User: How can a nanobody grip a protein surface where exposed strands mix greasy side chains with charged ones, and every polar group it covers has to give up water? The target is Immunity protein 50 from Micromonosporaceae, possibly just one domain of it.

Target sequence: MSGWVDLLSESHGIRAIYGEDLPALTSVDLHEFALHRDGPRATLRFDLPQFPKSPPKKWADQGFNVVQVQLTLVDVLHLAIVGWTTRAVLDINVERMGEVLSLRANNGPVDINIDARWLVLSHLSAYCRASAE

Starting nanobody: QVQLVESGGGLVQPGGSLRLSCAASRSLLGIVFTGWYRQAPGKERESVASHLTGKEPYYADSVKGRFTISRDNAKNTVYLQMNSLKPEDTAVYYCTTFDRRTFEMSWGQGTQVTVSS

In silico complex, binder last:
Amino acid sequence: MSGWVDLLSESHGIRAIYGEDLPALTSVDLHEFALHRDGPRATLRFDLPQFPKSPPKKWADQGFNVVQVQLTLVDVLHLAIVGWTTRAVLDINVERMGEVLSLRANNGPVDINIDARWLVLSHLSAYCRASAE
Amino acid sequence: QVQLVESGGGLVQPGGSLRLSCAASRSLLGIVFTGWYRQAPGKERESVASHLTGKEPYYADSVKGRFTISRDNAKNTVYLQMNSLKPEDTAVYYCTTFDRRTFEMSWGQGTQVTVSS
Repeated sequence: MSGWVDLLSESHGIRAIYGEDLPALTSVDLHEFALHRDGPRATLRFDLPQFPKSPPKKWADQGFNVVQVQLTLVDVLHLAIVGWTTRAVLDINVERMGEVLSLRANNGPVDINIDARWLVLSHLSAYCRASAE
Repeated sequence: QVQLVESGGGLVQPGGSLRLSCAASRSLLGIVFTGWYRQAPGKERESVASHLTGKEPYYADSVKGRFTISRDNAKNTVYLQMNSLKPEDTAVYYCTTFDRRTFEMSWGQGTQVTVSS
């Protein structure tokens, strides 16, 4: 489900791009997981599983076919990570549990669990990825 | 990076009130997270109040109902109204912001609050 967008501080940009067809965070390609003591905060950078059906003209004109996002969890309370690897295709689930957000990103061997106060969409961009051979 | 300067701290008797101010060096427009943390001697820094734009503020259980976070974008200032102060509220109070465009947290130098007879 696309409930993660409802948890963002501001979602206008991603809603404008995807309309009612908001992407679920299933089988996302996680490129970076970063921890910052300042906050404390954690950042996940990953590709969304689908490109919007009616993309911005500038994206279409450039032949872009992947949307990448950066999510930042602010005021991290707990963190556990198991099984980091060179390629992490994960299912990401975020839910509000009272005054805490619980994020789990996993695919069996990799299991990332973060509890935090706030979720921010800190970057959204597009690029062109060649088809896999 | 935003520079933050706290003020309004001081010595106050139990049951008293203080209003902390946090002046930002530039516009708070685009700043989506503001917060107040505190640190008592020998203890770790703890979150007291925080606010993400568009959401309800968070308050630690120990201050809920007594403290109120707010901001005035025209004055580029974040506030913490502290009522019914207790000796356990004694700490250095720090203001913080997160700017999602620069991905940086900013912190002030802190202001001392002392609640004592």

Expert: It has to match shape and polarity together. All structures and outcomes here are computed, so better and worse refer to predictions rather than measured affinities. Residues are numbered sequentially along each chain, with no antibody numbering scheme.

User: The starting nanobody has no reliable pose, so its CDR1 residue Phe33 has no contacts to describe. What does p.Phe33Tyr do?

Expert: Predicted affinity increases, and this variant becomes the parent sequence. A defined pose appears, with Tyr33 against the target's Val74 and Trp118. The hydroxyl may suit a partly wet edge of this hydrophobic patch, though packing alone doesn't explain the gain.

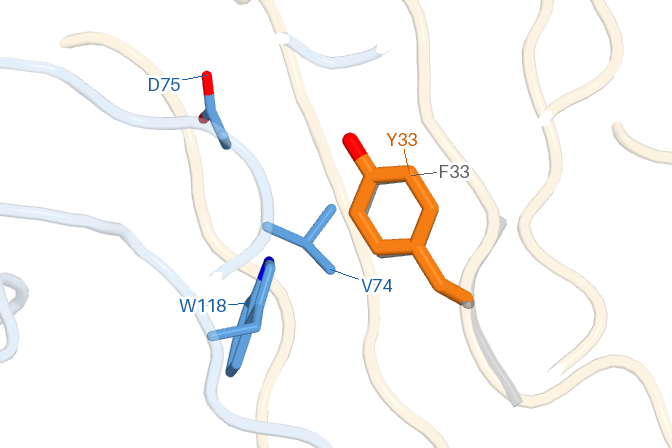
The edit p.Phe33Tyr near Val74, Asp75 and Trp118, with the old side chain gray, the new one orange and target residues blue. Throughout, dashed lines are the polar contacts of just the one model drawn; the discussion ignores those that don't recur across predictions.

User: In CDR3, Phe98 rests on the target's Arg41 and Thr72. What about p.Phe98Tyr?

Expert: It scores level with the parent sequence, which stays. Tyr98 keeps those contacts, reaches Val120 and hydrogen bonds to Thr72 and Ser122, while the binder's Lys55 loses its bond to the Leu8 backbone. The new bonds may only repay the cost of displacing water.

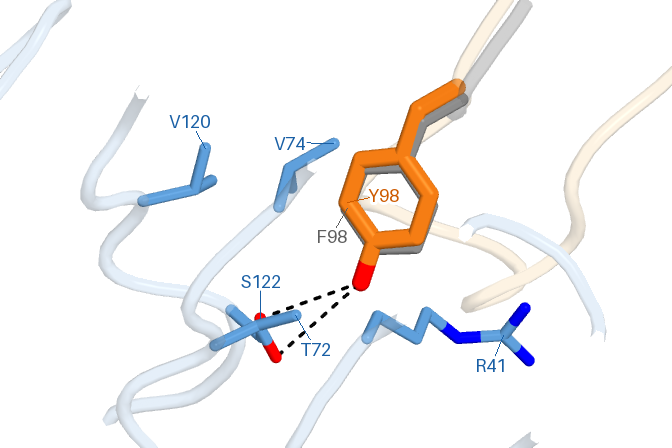
The edit p.Phe98Tyr with target Arg41, Thr72, Val120 and Ser122.

User: Ser50 in CDR2 hydrogen bonds to the target's Trp118. How does p.Ser50Thr fare?

Expert: Predicted affinity decreases. Thr50 keeps the bond, but the binder's Val32 leaves Val120 and its Trp107 loses a hydrogen bond to Asp38. The extra methyl may crowd a tight spot and shift the nanobody.

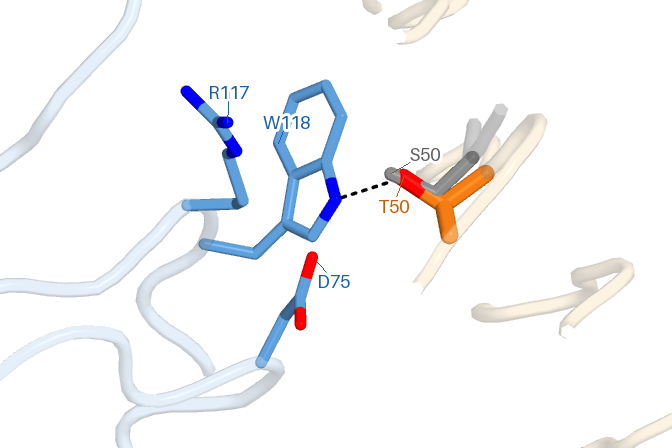
The edit p.Ser50Thr with target Asp75, Arg117 and Trp118.

User: And p.Phe98Ile, replacing the ring that lies on the target's Arg41 and Thr72?

Expert: The prediction hardly moves, so the edit is left behind. Ile98 touches Val74 instead, and the binder's Tyr33 and Ser50 gain hydrogen bonds to Asp75. Its Val32 leaves Val120, and its Thr53 and Lys55 lose bonds to Ser9 and Asp6 respectively. Gains and losses seem to cancel.

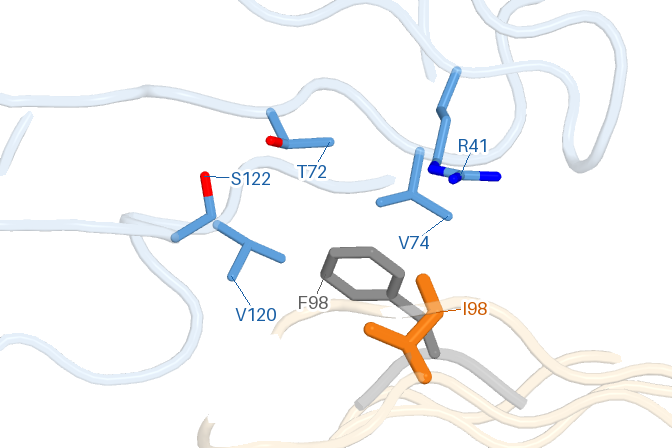
The edit p.Phe98Ile with target Arg41, Thr72 and Val74.

User: In CDR2, Leu52 contacts the target's Ser9 and Trp118. Tyr58 lies against Glu99, Arg117 and Trp118, and hydrogen bonds to Arg117. What comes of p.Leu52Glu+p.Tyr58Trp?

Expert: This variant scores far below the parent sequence and has no trustworthy pose. A charge on a hydrophobic contact could be costly, as could a larger ring, but the pairing hides each edit's share.

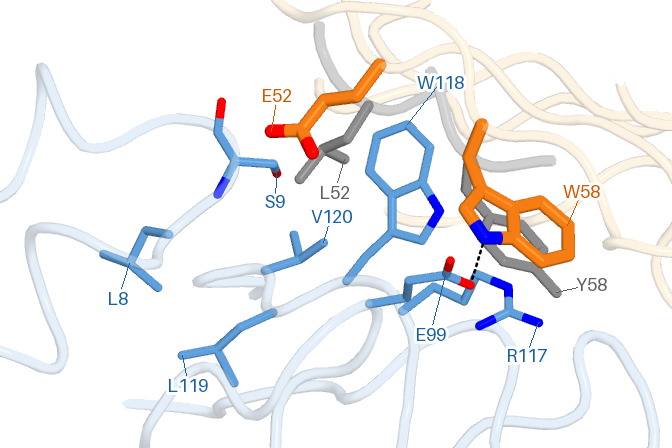
The edits p.Leu52Glu+p.Tyr58Trp with target Ser9, Glu99, Arg117 and Trp118.

User: What if only that contact with the target's Ser9 and Trp118 changes, through p.Leu52Met?

Expert: Predicted affinity falls, and the pose is again uncertain. Methionine is hydrophobic too, so leucine's compact, branched shape probably matters.

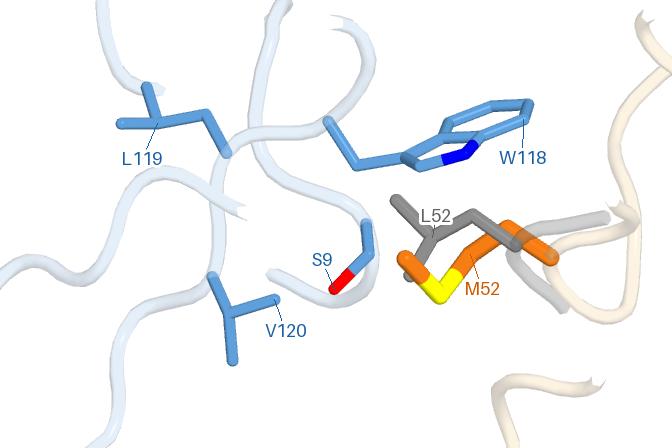
The edit p.Leu52Met with target Ser9, Trp118 and Val120.

User: Tyr58 hydrogen bonds to the target's Arg117. What happens with p.Tyr58Phe?

Expert: The two score alike, and Tyr58 stays. Phe58 gives up the bond but still lies against Glu99, Arg117 and Trp118, suggesting that the ring contributes more than the hydroxyl.

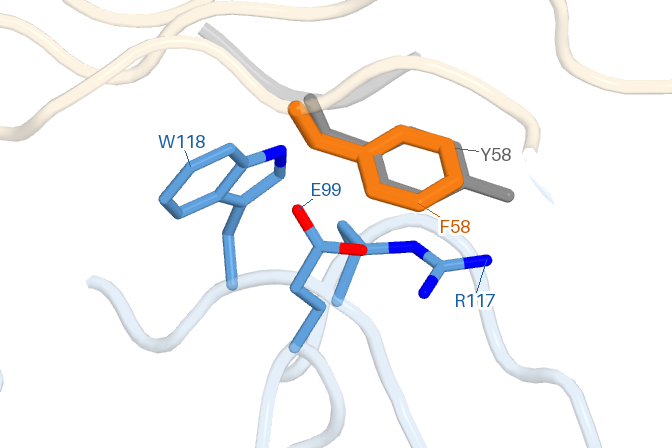
The edit p.Tyr58Phe with target Glu99, Arg117 and Trp118.

User: Lys55 in CDR2 bonds to the target's backbone at Asp6 and Leu8 and leans on Trp118. How about p.Lys55Trp?

Expert: Predicted affinity is essentially unchanged, and the parent sequence stands. Trp55 meets Leu7, Arg96 and Trp118, so broader packing apparently makes up for the lost hydrogen bonds.

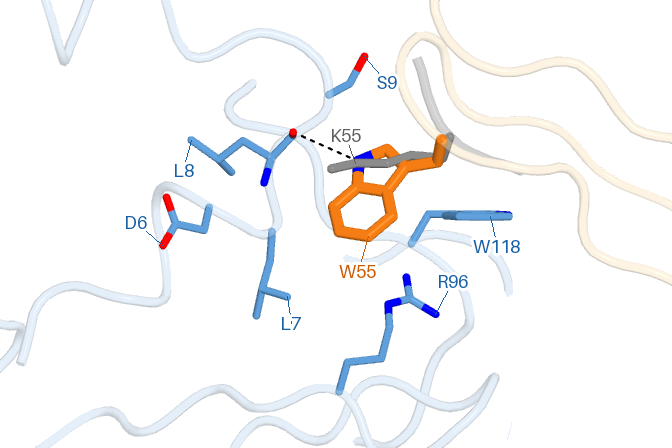
The edit p.Lys55Trp with target Asp6, Leu7, Leu8, Arg96 and Trp118.

User: Tyr33 covers the target's Val74 and Trp118, while Tyr58 covers Glu99, Arg117 and Trp118. What does p.Tyr33Leu+p.Tyr58Leu give?

Expert: It scores below the parent sequence, without a dependable pose. Leucine may be a poor substitute for flat rings around Trp118, although either edit could be responsible.

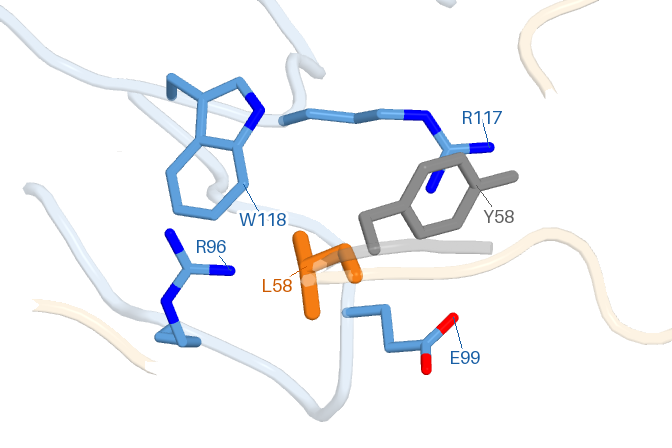
The edit p.Tyr58Leu, one of the pair, with target Glu99, Arg117 and Trp118.

User: Back at Phe98, on the target's Arg41 and Thr72, what does p.Phe98Trp do?

Expert: Predicted affinity drops sharply, and no pose can be trusted. Since tyrosine and isoleucine are tolerated, the fused rings are probably too broad for this spot.

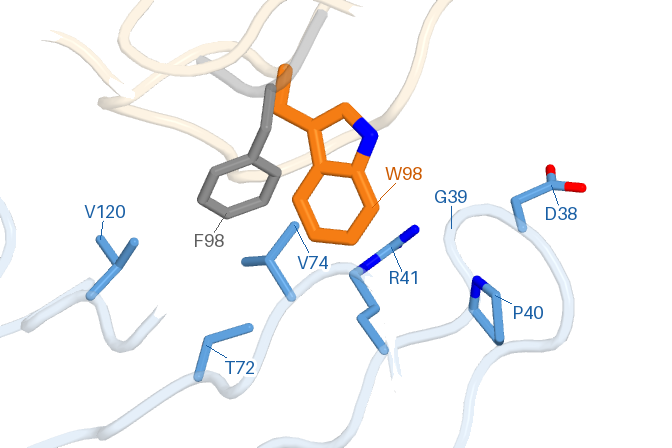
The edit p.Phe98Trp with target Arg41, Thr72 and Val74.

User: Thr53 in CDR2 uses its backbone to hydrogen bond to the target's Ser9. And p.Thr53Ser?

Expert: There is no clear difference, so Thr53 remains. Ser53 makes the same bond, though the binder's Lys55 loses its bond to Leu8. A backbone contact plausibly has little need of the methyl.

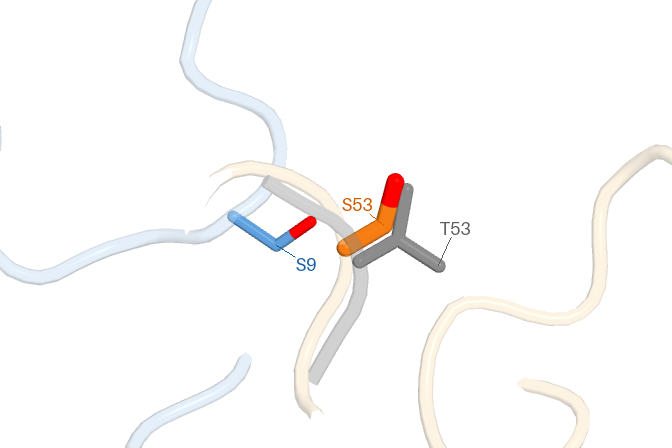
The edit p.Thr53Ser with target Ser9.

User: What about p.Ser50Leu, at the serine that bonds to the target's Trp118?

Expert: The variant lands far below the parent sequence, with its placement unresolved. Leucine adds bulk and removes the hydroxyl. Taken with threonine, this suggests there is little spare room here.

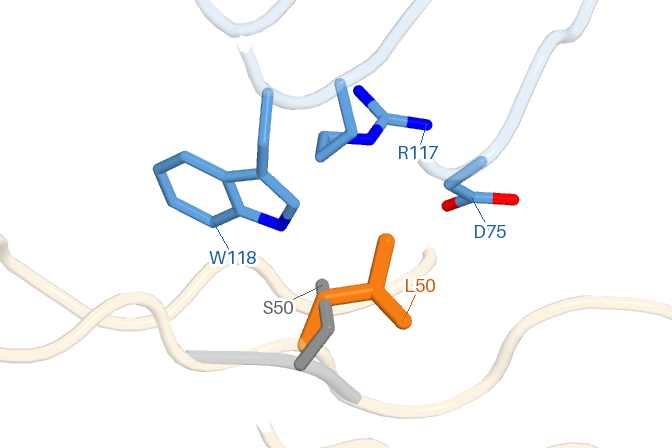
The edit p.Ser50Leu laid onto the earlier design's pose, with target Asp75, Arg117 and Trp118.

User: Tyr58 sits against the target's Glu99, Arg117 and Trp118, and Met105 in CDR3 against Asp38, Gly39 and Arg41. How does p.Tyr58Asp+p.Met105Gln do?

Expert: There is a large decrease in predicted affinity, and no credible pose. Both edits swap a packing side chain for a more polar one, and Asp58 might also repel Glu99. Their effects can't be separated.

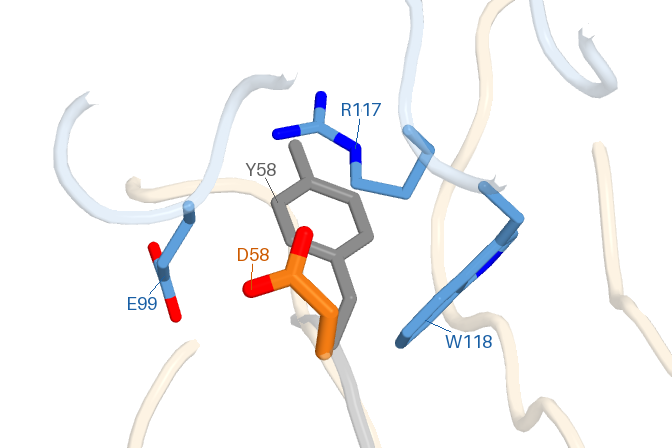
The edit p.Tyr58Asp, one of the pair, laid onto the earlier design's pose with target Glu99, Arg117 and Trp118.

User: Arg100 in CDR3 forms a salt bridge with the target's Glu10 and contacts Val120, Leu121 and Ser122. What follows from p.Arg100His?

Expert: It scores above the parent sequence and takes its place, carrying Tyr33 along. His100 rests on Val120, and the salt bridge is gone. The contacts don't explain the gain, though a compact ring may cost less to immobilize and strip of water than a long, charged chain.

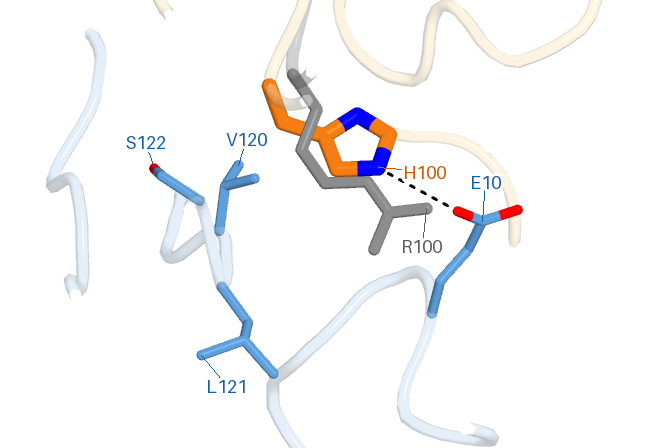
The edit p.Arg100His with target Glu10, Val120, Leu121 and Ser122.

User: Phe98 now touches the target's Val74 as well as Arg41 and Thr72. How does p.Phe98Trp fare in this setting?

Expert: Predicted affinity again decreases steeply. This time there is a pose, in which Trp98 keeps those contacts and adds Val120. However, the binder's Thr53 loses its bond to Ser9 and its Tyr58 leaves Glu99, as though the bulky side chain levers CDR2 away.

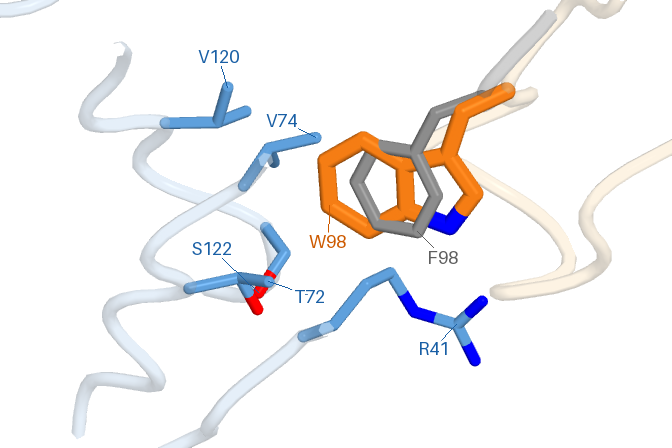
The edit p.Phe98Trp with target Arg41, Thr72, Val74 and Val120.

User: Gly54 in CDR2 has no consistent contact with the target. What does p.Gly54Asn change?

Expert: It scores about even with the parent sequence and isn't kept. Asn54 hydrogen bonds to the Ser9 backbone, perhaps merely replacing a bond that water already supplies.

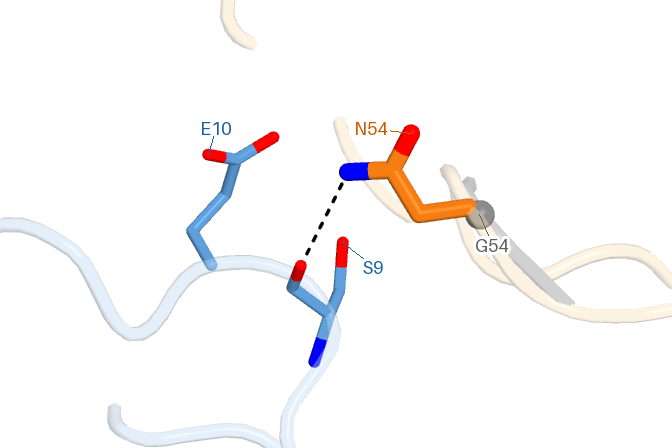
The edit p.Gly54Asn with target Ser9 and Glu10.

User: With His100 present and Phe98 on the target's Arg41, Thr72 and Val74, what about p.Phe98Tyr?

Expert: Predicted affinity holds steady, leaving the parent sequence in place. Tyr98 preserves the packing and bonds to Thr72, so the hydroxyl again seems tolerated without adding much.

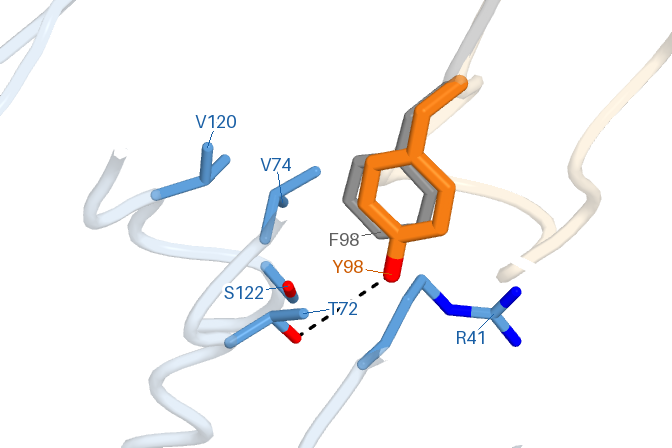
The edit p.Phe98Tyr with target Arg41, Thr72 and Val74.

User: Phe103 in CDR3 lies on the target's Gln70 and Ser122, with Phe98 still on Arg41, Thr72 and Val74. What does p.Phe98Tyr+p.Phe103Glu do?

Expert: Predicted affinity increases greatly, and both edits enter the parent sequence. Tyr98 packs as before. Glu103 hydrogen bonds to Gln70 and, through its own backbone, to Arg41. Tyr98 alone makes no difference, which points to Glu103, though it may depend on the tyrosine. This polar patch probably suits a hydrogen-bonding partner better than a phenyl ring.

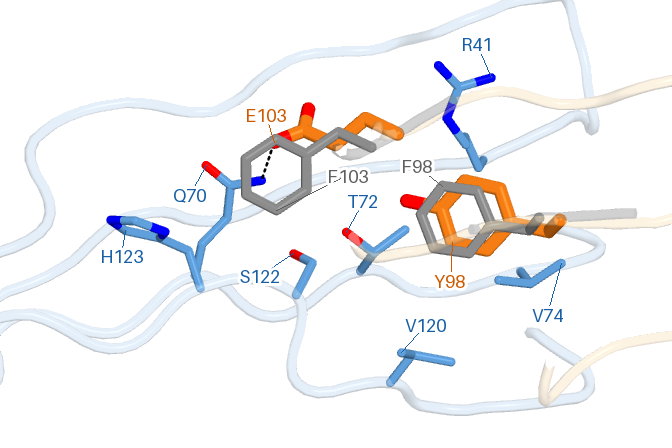
The edits p.Phe98Tyr+p.Phe103Glu with target Arg41, Gln70, Thr72, Val74 and Ser122.

User: Which design is best overall?

Expert: The one carrying p.Phe33Tyr+p.Phe98Tyr+p.Arg100His+p.Phe103Glu. It scores far above the start and has a confidently predicted interface.

Final nanobody: QVQLVESGGGLVQPGGSLRLSCAASRSLLGIVYTGWYRQAPGKERESVASHLTGKEPYYADSVKGRFTISRDNAKNTVYLQMNSLKPEDTAVYYCTTYDHRTEEMSWGQGTQVTVSS

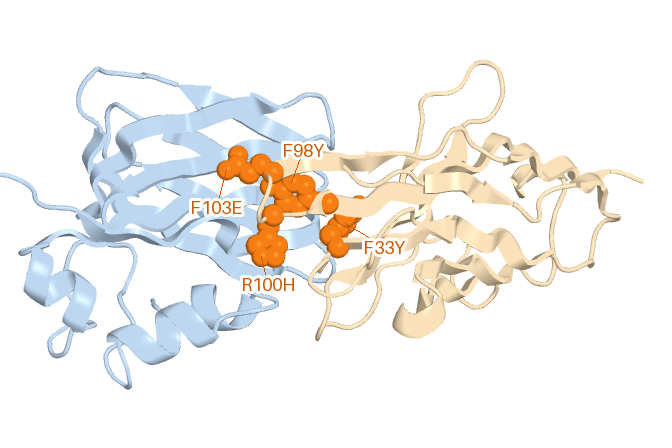
The final complex, with the target pale blue, the binder pale orange and side chains that differ from the start as orange spheres.

User: What does this target want from a binder?

Expert: The predictions favor a close fit around the target's Trp118, supplied by the binder's Tyr33, small polar Ser50, branched Leu52 and a tyrosine or phenylalanine at 58. Binder positions 53 to 55 tolerate the changes tried.

Along the target's strands, they favor tyrosine, phenylalanine or isoleucine at binder position 98, histidine over arginine at 100 near Val120, and glutamate at 103, alongside Tyr98, near Gln70 and Arg41. The binder's Met105 packs by Asp38, and its framework pairs Tyr37 with Asp75, Lys64 with Glu99 and Trp107 with Asp38, but none of these is tested alone.

They disfavor extra bulk at binder position 50, methionine at 52 and tryptophan at 98, as well as the paired edits that replace Tyr58 with tryptophan, leucine or aspartate. An added hydrogen bond or contact does not by itself raise predicted affinity, so each is best judged by what the rest of the interface gives up.